Design review of a minibinder against the phosphocarrier protein HPr

The starting design is a helical minibinder of 93 residues that rests its third and fourth helices against the phosphocarrier protein HPr from Actinomycetes.

Target sequence: MPERTAVVASKAGLHARPAAVFVKAAAEQPTKVTIRKPDGDPVDAASILSIMTLGVEQGDEVVLSADGDKADQALDALVSLLERDLDE

Starting design: SEREMRRLIREYGRLLKNLPAKTPEQKRLKARLKKLFKAFKKAKTGRDQMRFLLKMAKTVLKYLKTVPPEKHGIADAMQSALDQMAFIVLDSQ

Predicted complex (target, then binder):
């Protein structure tokens, strides 16, 4: 099962507006994506309530996971998004 | 959108009314969900709305632990509605 790590660049982390941007992008992917902290349990990347309870701050590392033929496509898109400052 | 939020509130309320509650724990959780839903509808800021949505979502998760997976249908729909409401709250800020 493919995984990707990303370091969250947004100053607000995955809270408020950056979280909404990320969740919308995750929901648009061709396959389901999960996100977790390195030592945490995975949650649905397309669930805003799950993302906000994860407590991800700027500079935190997260692990994205997906399965299926288009998993690499989905993971690459979301990693690129997380590594941008979404507050701008 | 305000119209979408009103539709989701109506849908969630219908789901909550039909949520089975047979055990004492399920009855307590359903009663808590009703109180939280009332508070959410009265909240005046997006921050307070979000706080109540998070509490509602956590309470639905506790309810899901009391039923086998094949009986999750109504509660799963409630979680989906809560997520959509949360997205609307955040998108409107």
């Amino acid at each position: 099962m493919p995984e990707r790590t990303a370091v969250v660049a947004s100053k607000a982390g995955l809270h408020a507006r950056p979280a909404a941007v990320f969740v919308k992008a995750a929901a648009e992917q061709p396959t389901k994506v999960t996100i977790r902290k390195p030592d945490g349990d995975p949650v649905d990347a397309a669930s805003i309530l799950s993302i906000m309870t994860l407590g991800v701050e700027q500079g935190d590392e997260v692990v994205l996971s997906a399965d299926g033929d288009k998993a690499d496509q989905a993971l690459d898109a979301l990693v690129s998004l997380l590594e941008r400052d979404l507050d701008e | 959108s305000e119209r979408e939020m009103r539709r989701l509130i109506r849908e969630y309320g219908r789901l909550l009314k039909n949520l089975p509650a047979k055990t004492p724990e399920q009855k307590r959780l359903k009663a808590r969900l009703k109180k939280l839903f009332k508070a959410f509808k009265k909240a005046k800021t997006g921050r307070d709305q979000m706080r109540f949505l998070l509490k509602m979502a956590k309470t639905v998760l506790k309810y899901l632990k009391t039923v086998p997976p094949e009986k999750h249908g109504i509660a799963d729909a409630m979680q989906s509605a809560l997520d959509q409401m949360a997205f609307i709250v955040l998108d409107s800020q």

From binder helix 3, M50 lies against target M52 and L54 against target L49. From helix 4, D83 hydrogen-bonds to target S47 and the backbone of target I48, and also touches target L49. Further along, A86 meets target L49, F87 meets target K24, and L90 meets target A16 and I48.

All structures and binding effects here are computed, and only experiments could confirm them. Each trial mutates the best binder so far, called the reference, and is compared with it.

Trial 1. R51->K changes a helix 3 residue with no lasting target contact, and L90->I changes the leucine beside target A16 and I48. The pair is predicted to improve binding and becomes the reference. K51 stays off the target, while I90 keeps both neighbors and adds target R17. That contact may explain the gain, but neither mutation is tested alone.

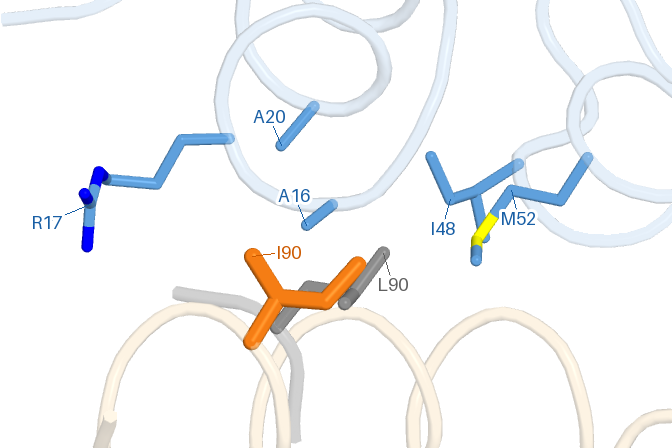
L90->I near target A16, R17 and I48, with the old side chain in gray, the new one in orange and target residues in blue. In every panel, a dashed line is a polar contact in that particular model; some don't hold up in repeat predictions, and the text doesn't count them.

Trial 2. A86->R replaces the alanine against target L49, and I90->L restores leucine beside target A16, R17 and I48. The calculation strongly disfavors the pair, and the reference stands. The binder can no longer be placed reliably. Since the starting design accommodates L90, the likelier cause is a long, charged arginine forced against a hydrophobic side chain.

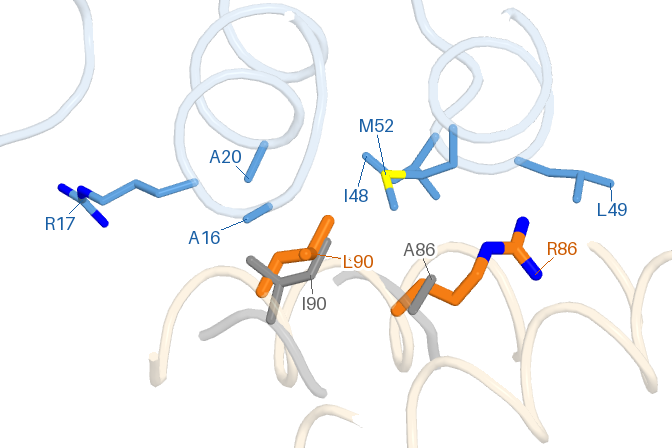
A86->R and I90->L with target A16, R17, I48 and L49.

Trial 3. D83->G removes a side chain that, in the reference, touches target I48 and hydrogen-bonds to target S47 and the backbone of target L49. This is expected to reduce affinity, so D83 stays. G83 only grazes target I48 and L49, although I90 gains target A20. The lost hydrogen bonds probably account for the cost, and glycine may also loosen helix 4.

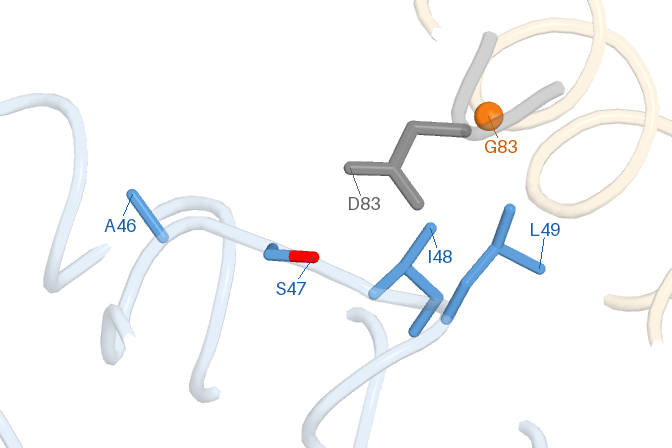
D83->G beside target S47, I48 and L49.

Trial 4. D83->F puts an aromatic ring in the same hydrogen-bonding site, and D91->W enlarges a residue that just brushes target K24. The variant is expected to be a much weaker binder and is dropped. Its placement on the target is uncertain. A phenyl ring cannot make the aspartate's hydrogen bonds, which is a plausible cause, though the tryptophan may contribute.

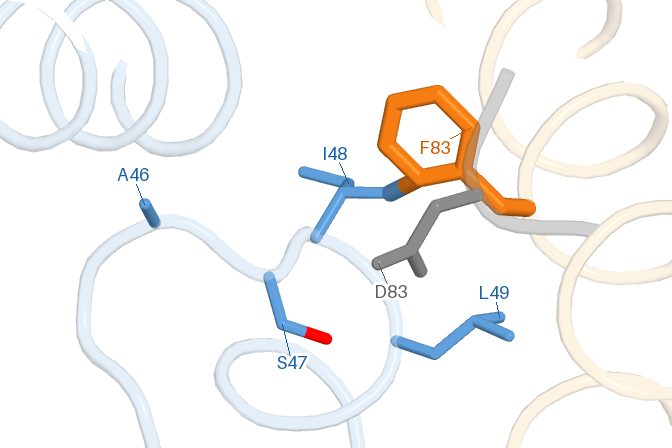
D83->F with target A46, S47, I48 and L49.

Trial 5. L54->V shortens the helix 3 residue resting on target L49, and A81->T changes a helix 4 position with no regular target contact. The result is superior by the score, and both mutations are carried forward. V54 now meets target M52 and T53, while T81 has no partner on the target. Elsewhere, binder K65 gains a salt bridge to target D41, and F87 loses contact with target V23. The smaller valine may let helix 3 settle differently, but its effect cannot be separated from the threonine's.

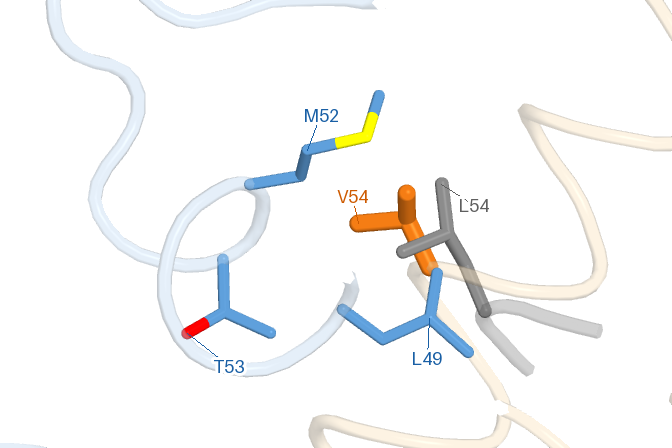
L54->V with target L49, M52 and T53.

Trial 6. V54->D puts a charge where valine meets target M52 and T53, and D83->Q alters the hydrogen-bond partner of target S47 and L49. Together they are predicted to impair binding severely, and neither is kept. No dependable model of the complex emerges. Burying a carboxylate near methionine and making residue 83 longer and neutral could each be costly.

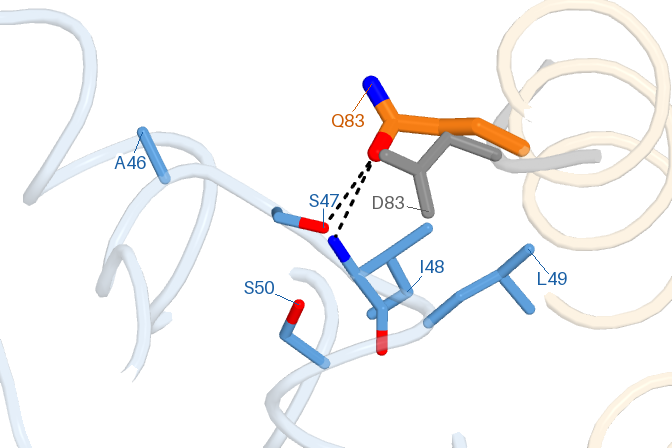
D83->Q beside target S47, I48, L49 and S50.

Trial 7. M50->W enlarges the binder residue against target M52, and A86->K lengthens the one against target L49. The variant is far inferior by the score, leaving the reference unchanged. Its binding position is too uncertain for contacts to be read. As in trial 2, a long cation at 86 may fit poorly, but tryptophan could also crowd the interface.

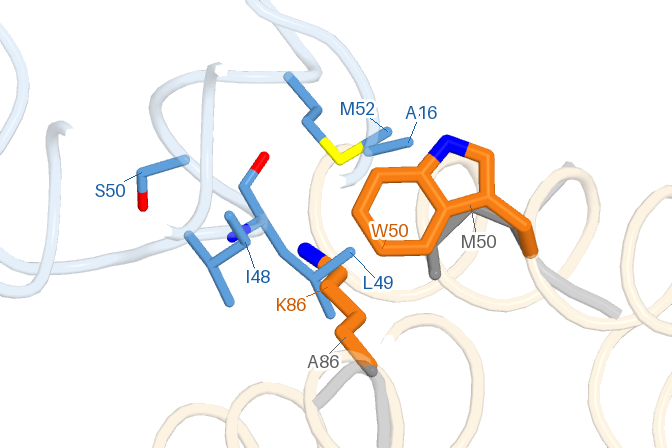
M50->W and A86->K near target I48, L49 and M52, with the variant laid onto the earlier design's pose.

Trial 8. Q79->M replaces a helix 4 glutamine that lightly touches target S50. The mutation is expected to enhance affinity and joins the reference. M79 makes only glancing contact with target S47 and S50, which hardly explains the gain. A less polar side chain may be easier to shield from water at this edge.

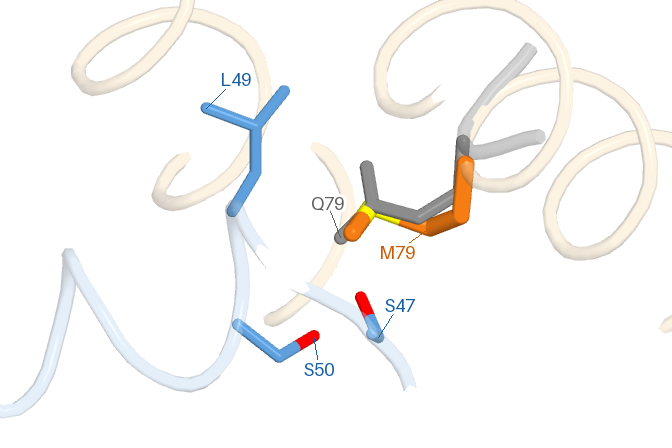
Q79->M near target S47, L49 and S50.

Trial 9. K42->A changes a helix 2 residue outside the interface, and I90->L changes the isoleucine that touches target A16 and R17 and has a backbone hydrogen bond with the latter. Predicted binding is essentially unchanged, and the reference is retained. L90 keeps the hydrogen bond and target A16 but no longer nestles against target R17. Either isomer seems to serve, which cautions against crediting isoleucine for trial 1.

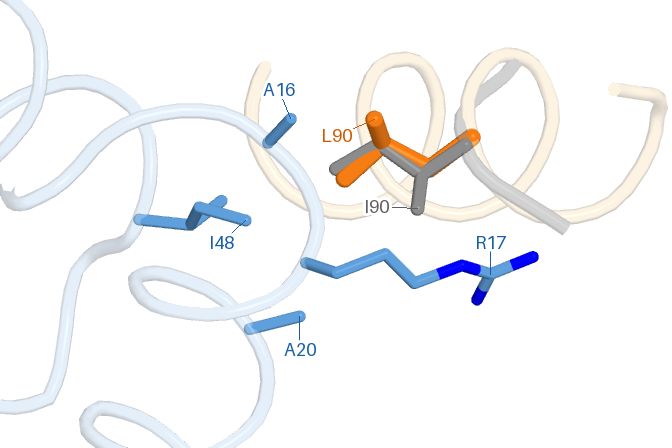
I90->L with target A16, R17, A20 and I48.

Trial 10. L61->V shortens the helix 3 residue lying across target S50 and T53. It is expected to reduce affinity sharply and is not adopted. V61 falls out of contact, V54 loses target T53, and the salt bridge from K65 to target D41 disappears. New contacts from binder K58, F87 and I90 to target T53, V23 and A20, respectively, do not compensate. Leucine's reach probably keeps this part of helix 3 seated.

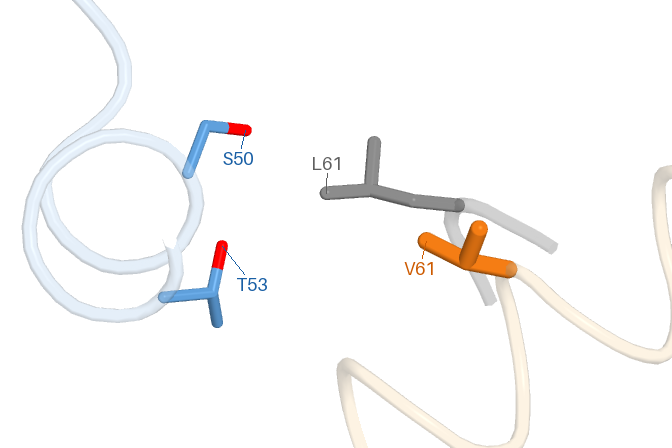
L61->V with target S50 and T53.

Trial 11. T59->S removes a methyl group from a helix 3 residue that does not consistently touch the target. The variant is about level by the score, so T59 remains. S59 is likewise uninvolved, although neighboring K58 gains target T53. A conservative change outside the interface appears to matter little here.

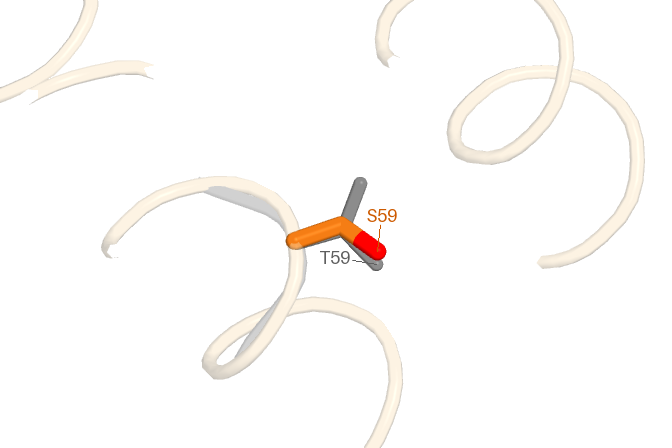
T59->S, with no target residue close enough to be drawn.

Trial 12. L53->Y enlarges a helix 3 residue against target L49, and D91->N neutralizes one that now grazes target R17. The calculation disfavors the pair, and it is set aside. Y53 still meets target L49, while N91 leaves the target. Binder K65 and I90 gain contact with target D41 and I48, respectively, but F87 loses target K24 and D83 loses its hydrogen bond to the backbone of target I48. The larger ring may displace helix 4, though the lost charge near target R17 could also matter.

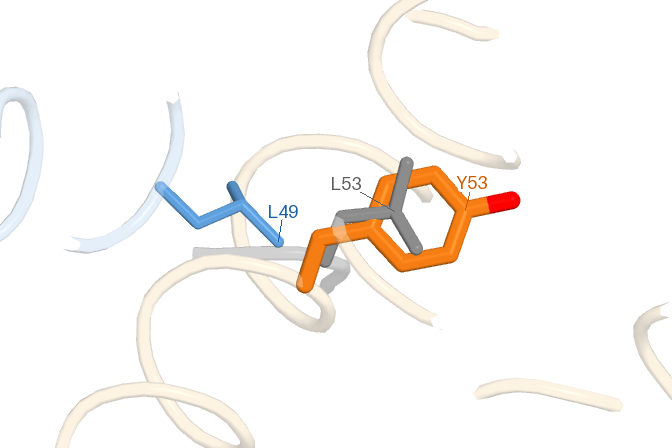
L53->Y beside target L49.

Trial 13. A57->Q lengthens a small helix 3 residue that sits against target L49. The mutation is predicted to impair binding greatly, and alanine stays. Q57 keeps that contact and adds hydrogen bonds to target S50 and T53, but V54 loses target M52 and T53, and L61 loses target S50. Glutamine seems to prop the helix away, costing more in close fit than its hydrogen bonds return.

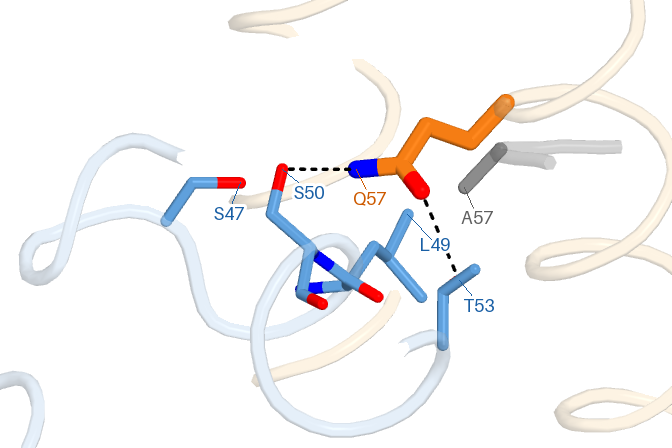
A57->Q with target S47, L49, S50 and T53.

Trial 14. K42->A again changes the lysine outside the interface, and M79->Q reverts the methionine that skims target S47 and S50. This variant is expected to be a weaker binder, so the reference holds. A42 stays off the target, Q79 hydrogen-bonds to target S50, and K58 gains target T53. Trial 8 points to position 79 as the cause. An exposed hydrogen bond may earn little because it merely replaces one with water.

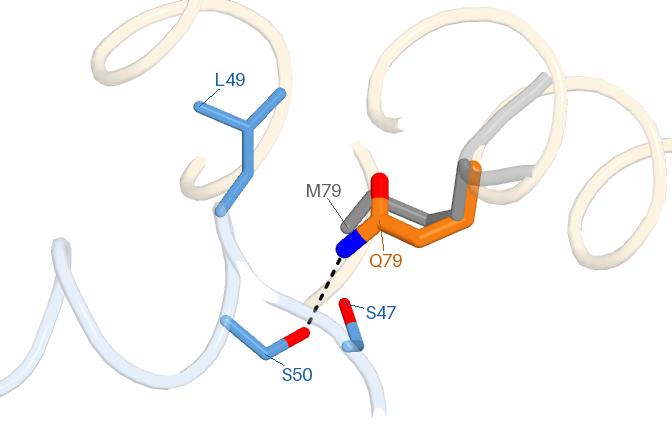
M79->Q near target S47, L49 and S50.

Trial 15. D83->T replaces the aspartate that now hydrogen-bonds to target S47 and the backbones of target I48 and L49. It is strongly disfavored by the calculation and discarded. This mutation alone leaves the binder without a well-defined position. Target I48 and L49 begin a helix, where free backbone NH groups suit a carboxylate. Neutral threonine probably cannot fill that role, and its branching may add crowding that glycine avoids.

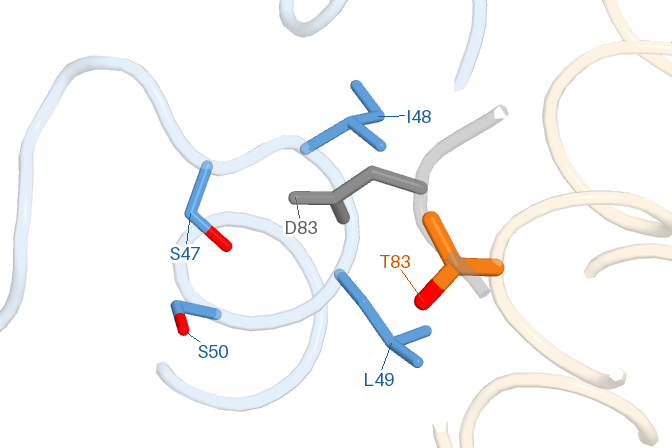
D83->T beside target S47, I48, L49 and S50.

Trial 16. L61->V shortens the leucine on target S50 and T53, and D91->Y replaces the aspartate that brushes target R17. The combination is far inferior by the score and is not kept. Y91 touches target A20 and K24, hydrogen-bonding to the latter, and binder K58, F87 and I90 also gain contacts. However, the losses of trial 10 recur, and D83 loses its bond to the backbone of target I48. V61 is probably enough to explain the result, and tyrosine does not rescue it.

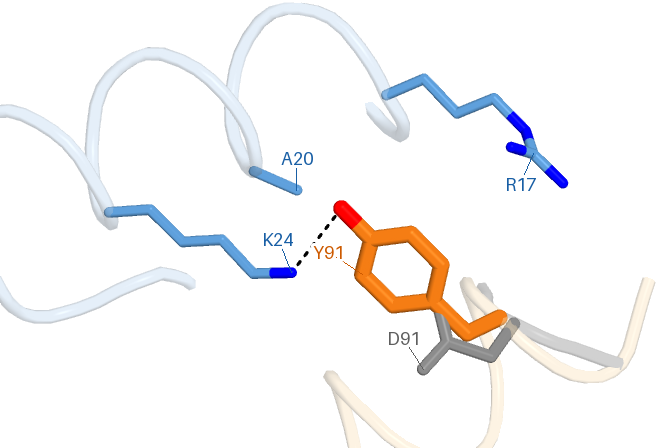
D91->Y with target R17, A20 and K24.

Trial 17. V54->D and D83->Q are applied to the reference that now carries M79, altering the contact with target M52 and T53 and the hydrogen bonds to target S47, I48 and L49. The pair is expected to reduce affinity greatly, and the reference stands. As in trial 6, no reliable complex is obtained. The single mutations at 83 suggest that losing aspartate contributes, while the effect of D54 alone remains unknown.

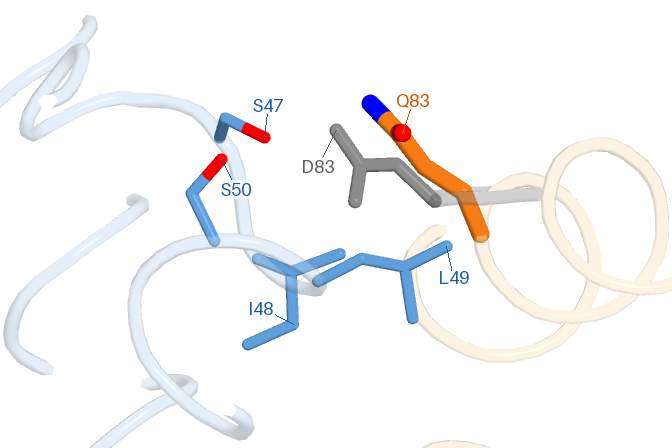
D83->Q with target S47, I48, L49 and S50.

The best design overall is the reference from trial 8, carrying R51->K, L54->V, Q79->M, A81->T and L90->I. It is expected to be a much stronger binder than the starting design, and its interface is modelled with confidence.

Final design: SEREMRRLIREYGRLLKNLPAKTPEQKRLKARLKKLFKAFKKAKTGRDQMKFLVKMAKTVLKYLKTVPPEKHGIADAMMSTLDQMAFIVIDSQ

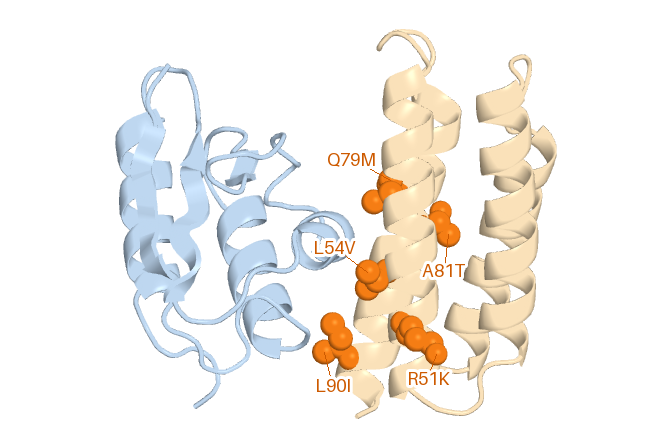
The whole final complex, with the target in pale blue, the binder in pale orange and the side chains that differ from the start as orange spheres.

The predictions favor a binder that surrounds target L49 with closely fitting nonpolar side chains and offers an aspartate to target S47 and the backbones of target I48 and L49. Binder D83 fills that polar site, and every variant replacing it is disfavored. On helix 3, the clearest preferences are a small residue at 57 and leucine's reach at 61, across target S50 and T53.

Evidence from paired mutations is less certain, but supports binder M50, L53 and V54 against target L49, M52 and T53, a small alanine at 86, and either isoleucine or leucine at 90. Methionine is favored over glutamine at 79. Binder F87 against target A20, K24 and I48, the K65 salt bridge to target D41, and a backbone hydrogen bond between Q93 and target R17 complete the modelled interface, though none is tested directly.

The predictions argue against shortening binder residue 61 or trading close fit for extra hydrogen bonds at 57 and, more tentatively, against charges at 54 and 86 or large aromatic rings at 50 and 53.